# Designing a minibinder for a mixed surface on esterase YqiA

A surface that mixes oily and charged groups asks two things of a binder at once: cover the nonpolar side chains, and leave the polar groups either hydrogen-bonded or in water. The site here, on esterase YqiA from Shewanellaceae, poses that problem with a strand and a neighbouring helix, where hydrophobic residues lie beside several glutamates. Our binder has 64 residues, and each candidate is made from the best design so far, the working design. All structures and outcomes here are model predictions, untested by experiment.

Target sequence: MLLYIHGFNSSPQSDKARVTAEYLRTHYPQLAFFQPQLPSSPIAAIALLEEICVEAIAEGESLAFIGSSLGGYYSSYLAERFGGLAVLVNPAIKPFELFEQFVGPQYNPYTDEHYHLSINDKADIAKYDTKVINHPERFLVLLQTGDEVLDYRQALHKYHHCALYCQPGGDHSFVGYQQHLTKICQFLKLD

Starting binder: EKKKVFNPETDDLDDIDFSDMGAQDSPDRFSKRFFKRRLKRLARENPGLTAEEVKELYLELLRR

The two are predicted to dock like this:
């Protein structure tokens, strides 16, 4: 099973998620592919993802991940805990440090939801920090140096022993993402 | 017409559209089985709802 994990204030309706789903429907029509809408609460989001992984393993599924931004942060934790290969796209490294700026009213433009981010959410997601990557062979990390939201150098430092593709320019959305889907699927061994 | 109360022990969710919850139309259907189990649990915790009301409650909880 391939699990696509979207980022903060995002959705399975995002451009990267929709392009991924279309590519897999065309090229891997028998693949178990799941891109859940995550709860807005970070602790609820990781709890949902953990339940998905536990139930998939109980049904005999092998795990693979694609995680974007905050979804990349979750994917590192899940791949280290449950196994499986993961592709991280402009992954967040210390999202709990960024969450201080976002405490208060929030809006998800995909779900049209208004919600509140609290200081407790920062502390809660910090518990899932994979400070040490014990299985660097599980990861392919895709970075664009023009990322205006995240400092790509943090990802270079954390994932320096992993497979890395660091493209000059681009942005946080990962310009040209669809051009990498063949390599993504090859790394994840979705044959 | 009267709304049918969903019985999580005997009724199924085959008529529910899960696409807005992130389920994919895949041959293995793991995502549908996963969401069906969660909706049945939610219905047990919140009795007296129709199947569509249980789904709407789930979507509302995602928005919190």
């Amino acid at each position: 099973m391939l699990l696509y994990i979207h980022g903060f204030n995002s959705s399975p309706q995002s451009d990267k998620a929709r392009v991924t789903a279309e590519y897999l429907r065309t090229h891997y029509p028998q693949l178990a592919f799941f891109q859940p809408q995550l709860p807005s609460s970070p602790i609820a989001a990781i709890a949902l993802l953990e339940e998905i992984c536990v139930e998939a393993i109980a049904e005999g599924e092998s795990l693979a991940f694609i995680g974007s931004s905050l979804g990349g942060y979750y994917s590192s934790y899940l791949a280290e805990r449950f196994g499986g290969l993961a592709v991280l796209v402009n992954p967040a490294i210390k999202p709990f440090e960024l969450f201080e700026q976002f405490v208060g009213p929030q809006y998800n433009p995909y779900t049209d939801e208004h919600y509140h981010l609290s200081i407790n959410d920062k502390a809660d997601i910090a518990k899932y920090d994979t400070k040490v990557i014990n299985h660097p062979e599980r990861f392919l990390v895709l970075l664009q140096t023009g990322d205006e939201v995240l400092d790509y150098r943090q990802a270079l430092h954390k994932y320096h022993h992993c497979a890395l593709y660091c493209q000059p320019g681009g942005d946080h959305s990962f310009v040209g993402y669809q051009q990498h889907l063949t390599k993504i699927c090859q790394f994840l061994k979705l044959d | 017409e009267k709304k049918k109360v969903f019985n999580p022990e005997t009724d199924d969710l085959d008529d529910i559209d899960f696409s807005d919850m992130g389920a994919q139309d895949s041959p293995d259907r793991f995502s549908k089985r996963f969401f069906k189990r969660r909706l049945k649990r939610l219905a047990r915790e919140n009795p007296g709802l129709t199947a569509e009301e249980v789904k709407e409650l789930y979507l509302e909880l995602l928005r919190r």

At the outset, the binder's first helix lies against the target's strand and helix. The loop before it runs alongside the strand, and the end of the binder's second helix and its tail reach toward the target's Pro39 and Glu113. Both chains begin with a Phe34, so I say whose is meant.

## The first helix and its approach

We begin with F34V, in the binder's first helix. The modelled interaction gets much weaker. The original ring lies against the target's Phe34, Leu48, Glu51, Ile52 and Glu55, while the valine version has no reliable predicted placement. Valine is hydrophobic too, but it is probably too short to span this patch, and its branched shape is less suited to a helix.

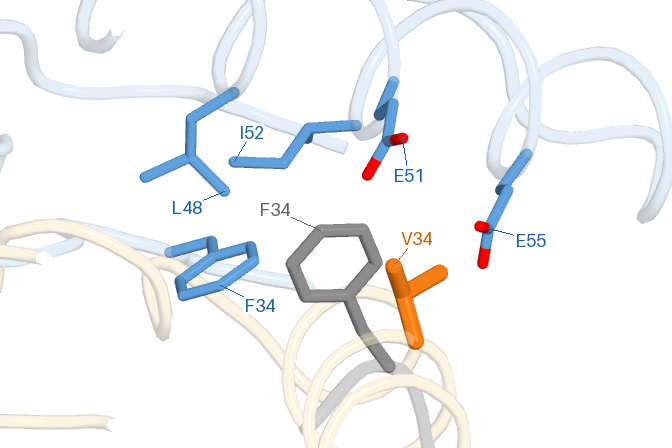
F34V overlaid on the earlier pose near target Phe34, Leu48 and Ile52, with the old side chain gray, the new one orange and target residues blue. Here and below, any dashes link polar atoms that lie close in one sampled model; the discussion ignores those that don't recur across predictions.

One turn earlier, F30E also greatly weakens the modelled interaction. The binder's Phe30 covers the target's Met1, Phe34, Glu55, Ala56 and Glu59, and with glutamate there, no dependable pose emerges. The likely cost is twofold: nonpolar cover disappears, and a negative charge arrives beside two acidic side chains.

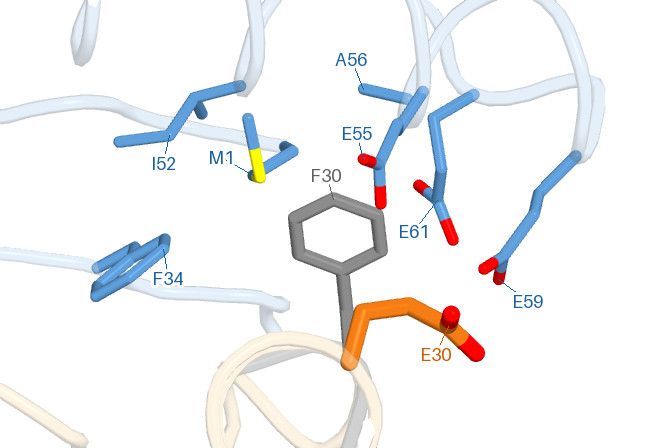
F30E overlaid on the earlier pose, with target Met1, Phe34, Glu55 and Glu59.

With S26L, in the loop before the helix, the modelled interaction is far weaker. The serine only grazes the target's Leu31 and Ala32, and the leucine variant cannot be docked with confidence. Such slight contacts explain little, though the loop may need a small or polar residue to hold its shape.

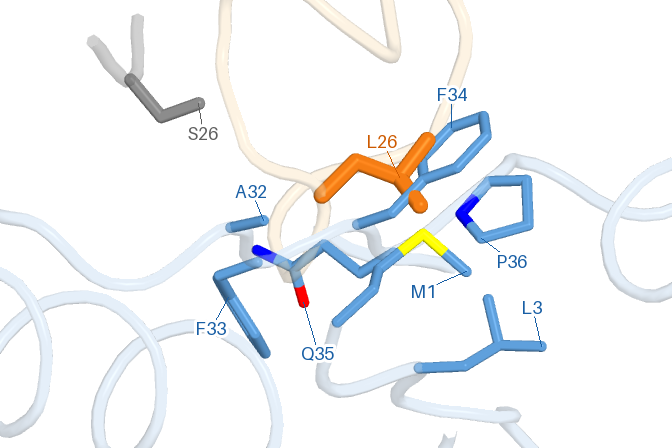
S26L overlaid on the earlier pose, with target Ala32, Phe33 and Phe34.

F34W returns to the helix, and the modelled interaction gets stronger. Tryptophan keeps the contacts with target Phe34, Leu48, Ile52 and Glu55, dropping the one with Glu51. Its broader ring plausibly covers the patch better, which fits the valine result.

The binder's loop adjusts too. Met21 gives up a backbone hydrogen bond with target Gln37, but Gly22 makes one with target Gln35, and the binder's Gln24 now bonds to the backbone of target Leu31 and rests on Ala32. This becomes the working design.

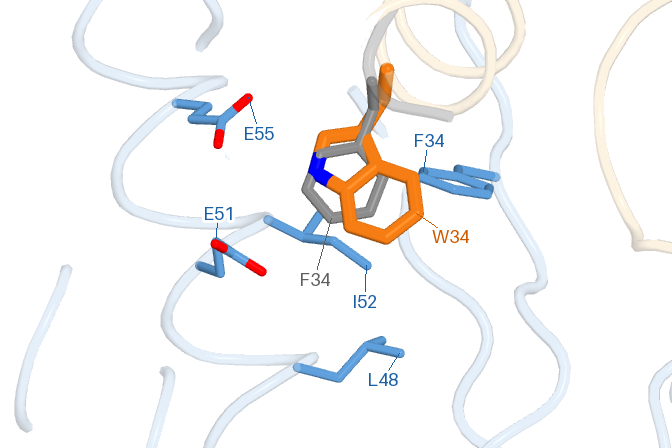
F34W among target Phe34, Leu48, Glu51, Ile52 and Glu55.

## The strand edge and the glutamates

The next candidate carries G22N in the loop, and its modelled interaction is much weaker. Glycine's backbone bond with target Gln35 disappears, and asparagine merely brushes Phe34 and Gln35. The binder's Gln24 and Arg29 also lose their bonds to the backbone of target Leu31 and Pro29, respectively. Having no side chain, glycine probably lets the loop bend and approach the strand in a way asparagine cannot.

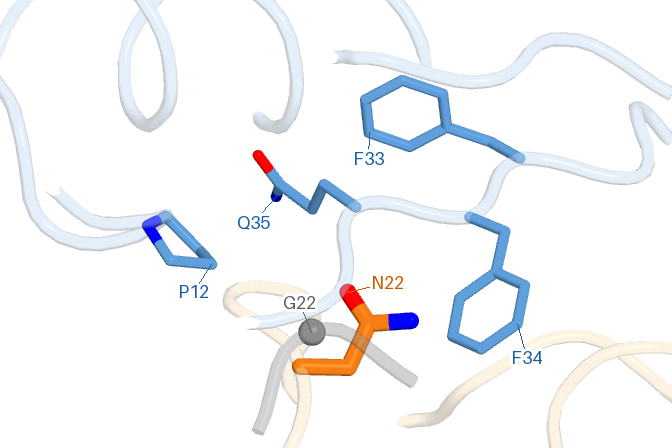
G22N beside target Phe33, Phe34 and Gln35.

R38P, in the first helix, causes a large drop in the modelled interaction. The arginine forms salt bridges with the target's Glu51 and Glu55, whereas the proline variant finds no convincing pose. Proline removes the positive charge and also lacks the backbone NH that a helix uses for hydrogen bonding. Either could be responsible.

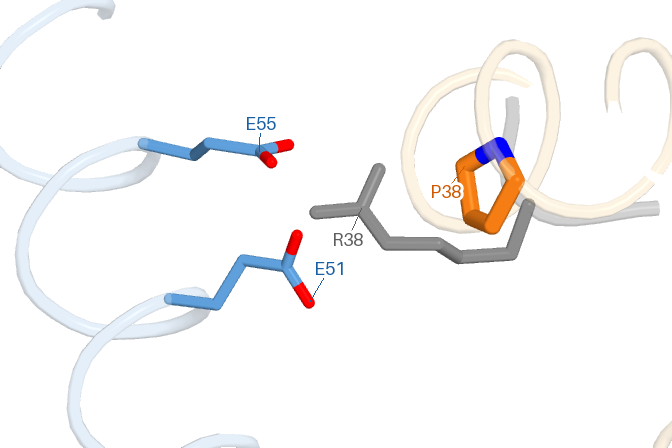
R38P overlaid on the earlier pose, with target Glu51 and Glu55.

In the loop, Q24W leaves the modelled interaction far weaker. Glutamine hydrogen-bonds to the backbone of target Leu31 and Phe33 while lying against Ala32 and Phe33. Tryptophan touches the target's Ala21, Arg25 and Phe33 but makes neither bond, and the binder's Arg29 loses its hold on target Pro29 and Gln30. An amide can both donate and accept hydrogen bonds, which seems to suit exposed backbone better than a large ring does.

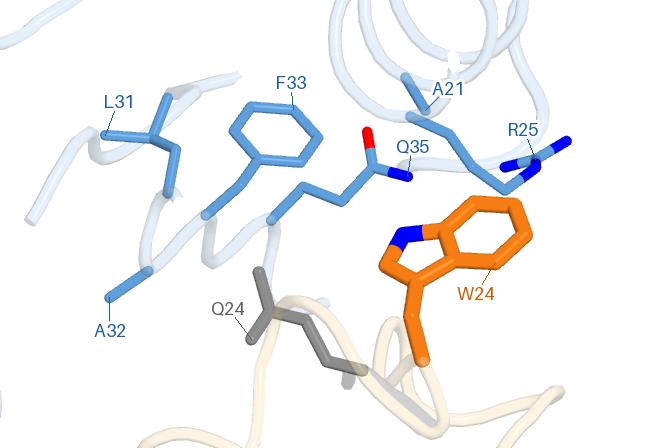
Q24W with target Ala21, Arg25, Leu31, Ala32 and Phe33.

## The second helix and the tail

One candidate combines Y58W in the second helix with R63G in the tail. Together they make the modelled interaction much weaker. The binder adopts a different pose, with Trp58 against target Phe34, where the tyrosine had only skimmed Leu48. Gly63 has no lasting contact, while the arginine had bonded to the backbone of target Thr111 and leaned on Glu113. We cannot tell which replacement drives the shift.

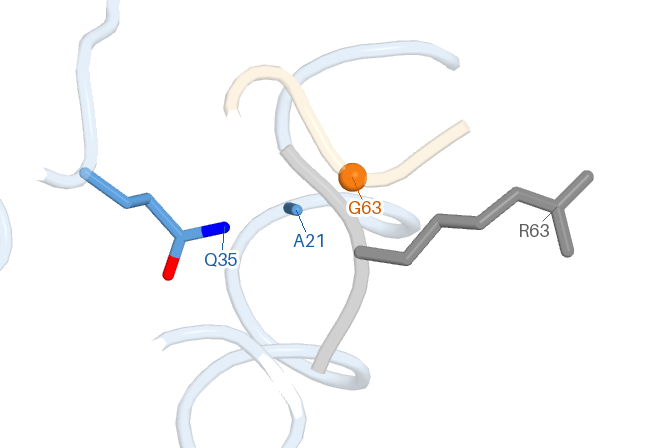
R63G, with the old binder overlaid on the new pose and target Ala21 and Gln35 drawn.

R63K, on its own, strengthens the modelled interaction. Lysine stays against target Glu113, although the bond to Thr111 is absent in this model. Next door, the binder's Arg64 gains hydrogen bonds to both the backbone and side chain of target Ser40. A slimmer side chain with the same charge may let the tail settle more comfortably. Lys63 joins Trp34 in the working design.

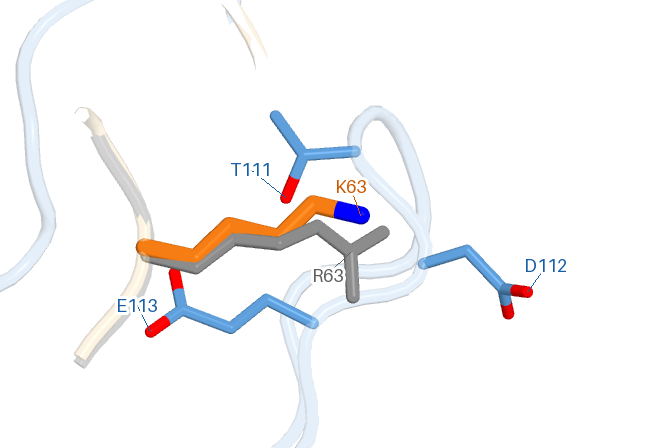
R63K near target Thr111, Asp112 and Glu113.

Pairing F35I in the first helix with K63N in the tail makes the modelled interaction a great deal weaker. Each new residue keeps its predecessor's partner, target Phe34 for Ile35 and Glu113 for Asn63. The losses appear elsewhere: the binder's Phe30 leaves target Ile52, and its Arg64 lets go of Ser40. Losing a ring, a positive charge or both could matter.

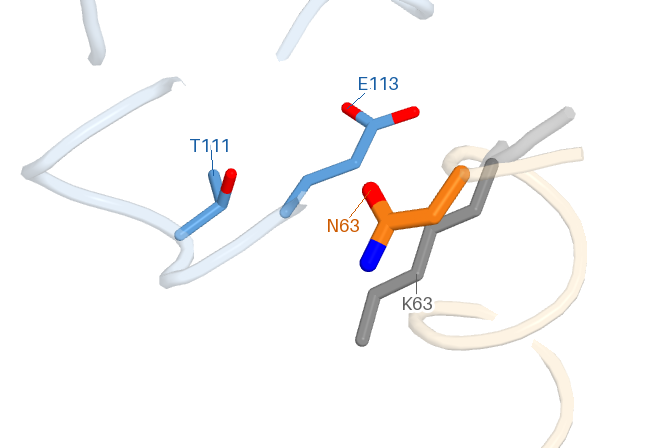
K63N near target Thr111 and Glu113.

## Where helix and loop meet the strand

With S31I, in the first helix, the modelled interaction gets weaker. Serine touches only target Phe34, while isoleucine also reaches Ala32 and Phe33. However, the binder's Gln24 comes off Ala32 and trades its side-chain bond to the Phe33 backbone for one between backbones, and the binder's Arg29 loses its bond to target Pro29. The added bulk appears to disturb the loop more than the extra packing repays.

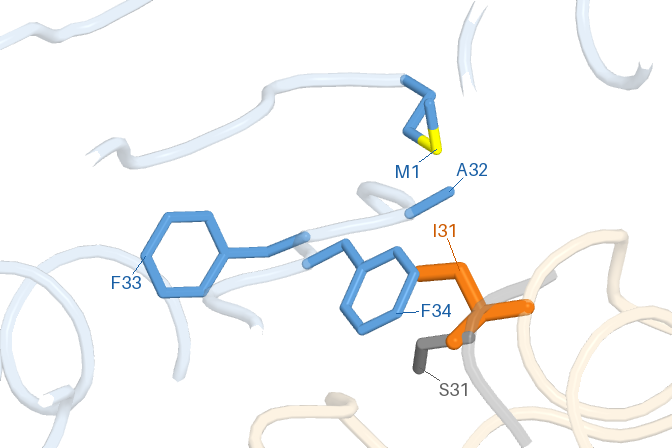
S31I with target Met1, Ala32, Phe33 and Phe34.

The loop replacement D28N leaves the modelled interaction essentially unchanged. Neither residue keeps a steady contact with the target. In the starting design this aspartate sat near target Glu61, a like charge, but neutralizing it now brings no evident benefit. The working design retains Asp28.

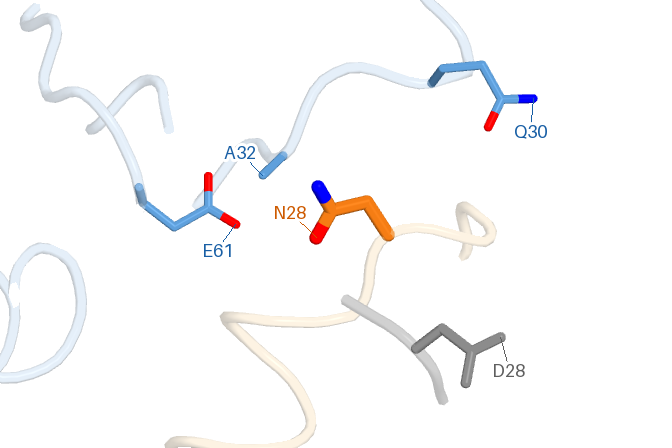
D28N, with the old binder overlaid on the new pose near target Gln30, Ala32 and Glu61.

F35Y and V54L arrive together, one in each helix, and the modelled interaction grows stronger. Tyrosine preserves the ring contact with target Phe34, while position 54 has no persistent target contact with either side chain. The binder's Asp20 gains a hydrogen bond from its backbone to target Gln13. Leucine might steady the binder's own fold, but the contacts do not show which replacement helps. Both are carried forward.

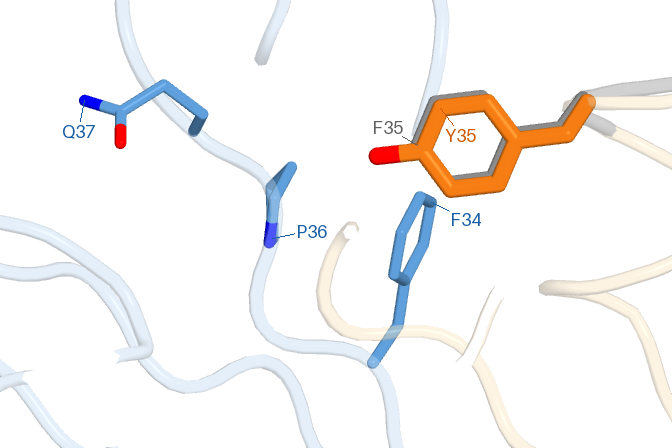
F35Y beside target Phe34, Pro36 and Gln37.

A candidate with F30Y and R33N, both in the first helix, has a much weaker modelled interaction. Tyr30 keeps target Met1 and Phe34 and adds Ala32, but no longer reaches Ile52, Glu55, Ala56 or Glu59. Asn33 cannot replace the arginine's salt bridge to target Glu59. Although the binder's Trp34 gains a hydrogen bond to target Glu55, its Gly22 and Gln24 lose their bonds to Gln35 and Leu31. The added hydroxyl and the missing charge are both plausible causes.

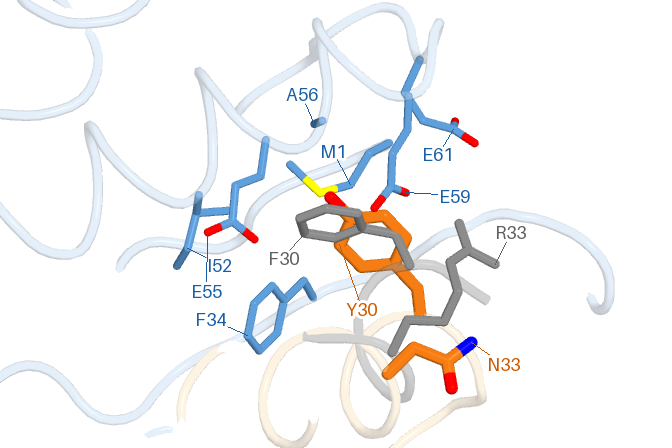
F30Y and R33N with target Met1, Phe34, Ile52, Glu55 and Glu59.

After A23W, in the loop, the modelled interaction falls sharply. Alanine sits lightly against target Phe34, and tryptophan finds no stable partner. Its binder neighbours, Gly22 and Gln24, again lose their bonds to target Gln35 and Leu31, suggesting that the loop must move to accommodate the ring.

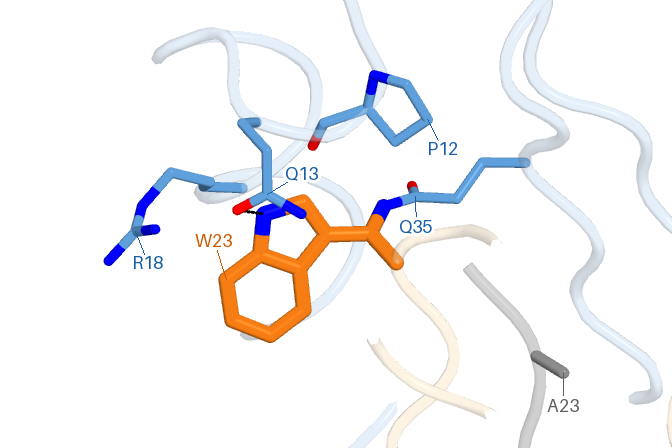
A23W, with the old binder overlaid on the new pose near target Pro12, Gln13, Arg18 and Gln35.

Q24I, one residue along, weakens the modelled interaction. Glutamine's backbone partners on the target, Leu31 and Phe33, go unengaged by isoleucine, which makes no sustained contact at all. As with tryptophan here, hydrophobic bulk seems a poor substitute for the amide.

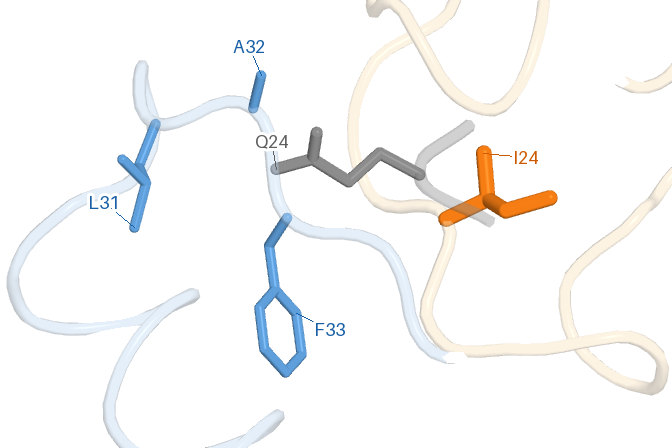
Q24I beside target Leu31, Ala32 and Phe33.

## The whole interface

The best design overall carries F34W, F35Y, V54L and R63K. Its modelled interaction is far stronger than that of the starting binder, and its interface is predicted with confidence.

Final binder: EKKKVFNPETDDLDDIDFSDMGAQDSPDRFSKRWYKRRLKRLARENPGLTAEELKELYLELLKR

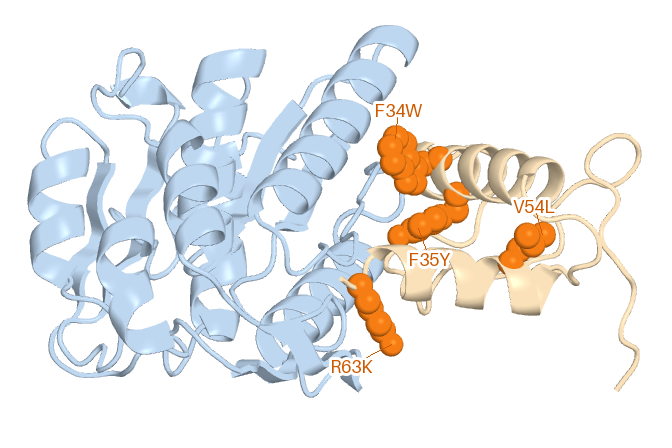
The final complex, with the target pale blue, the binder pale orange and the side chains changed from the start shown as orange spheres.

The predictions favor aromatic cover for the target's Phe34, Leu48 and Ile52, supplied by the binder's Phe30, Trp34 and Tyr35. Beside those rings, binder arginines 33, 37 and 38 pair with target Glu51, Glu55 and Glu59. Along the target's strand, the preference is for backbone hydrogen bonds, with glycine at binder position 22, glutamine at 24 and small residues at 23, 26 and 31. In the tail, lysine is favored at 63, next to an Arg64 that bonds to target Ser40 and forms a salt bridge with Asp121.

The modelled results argue against shrinking binder residue 34, placing an acid at 30, putting proline in the first helix, or adding bulk that costs the loop its hydrogen bonds to the strand.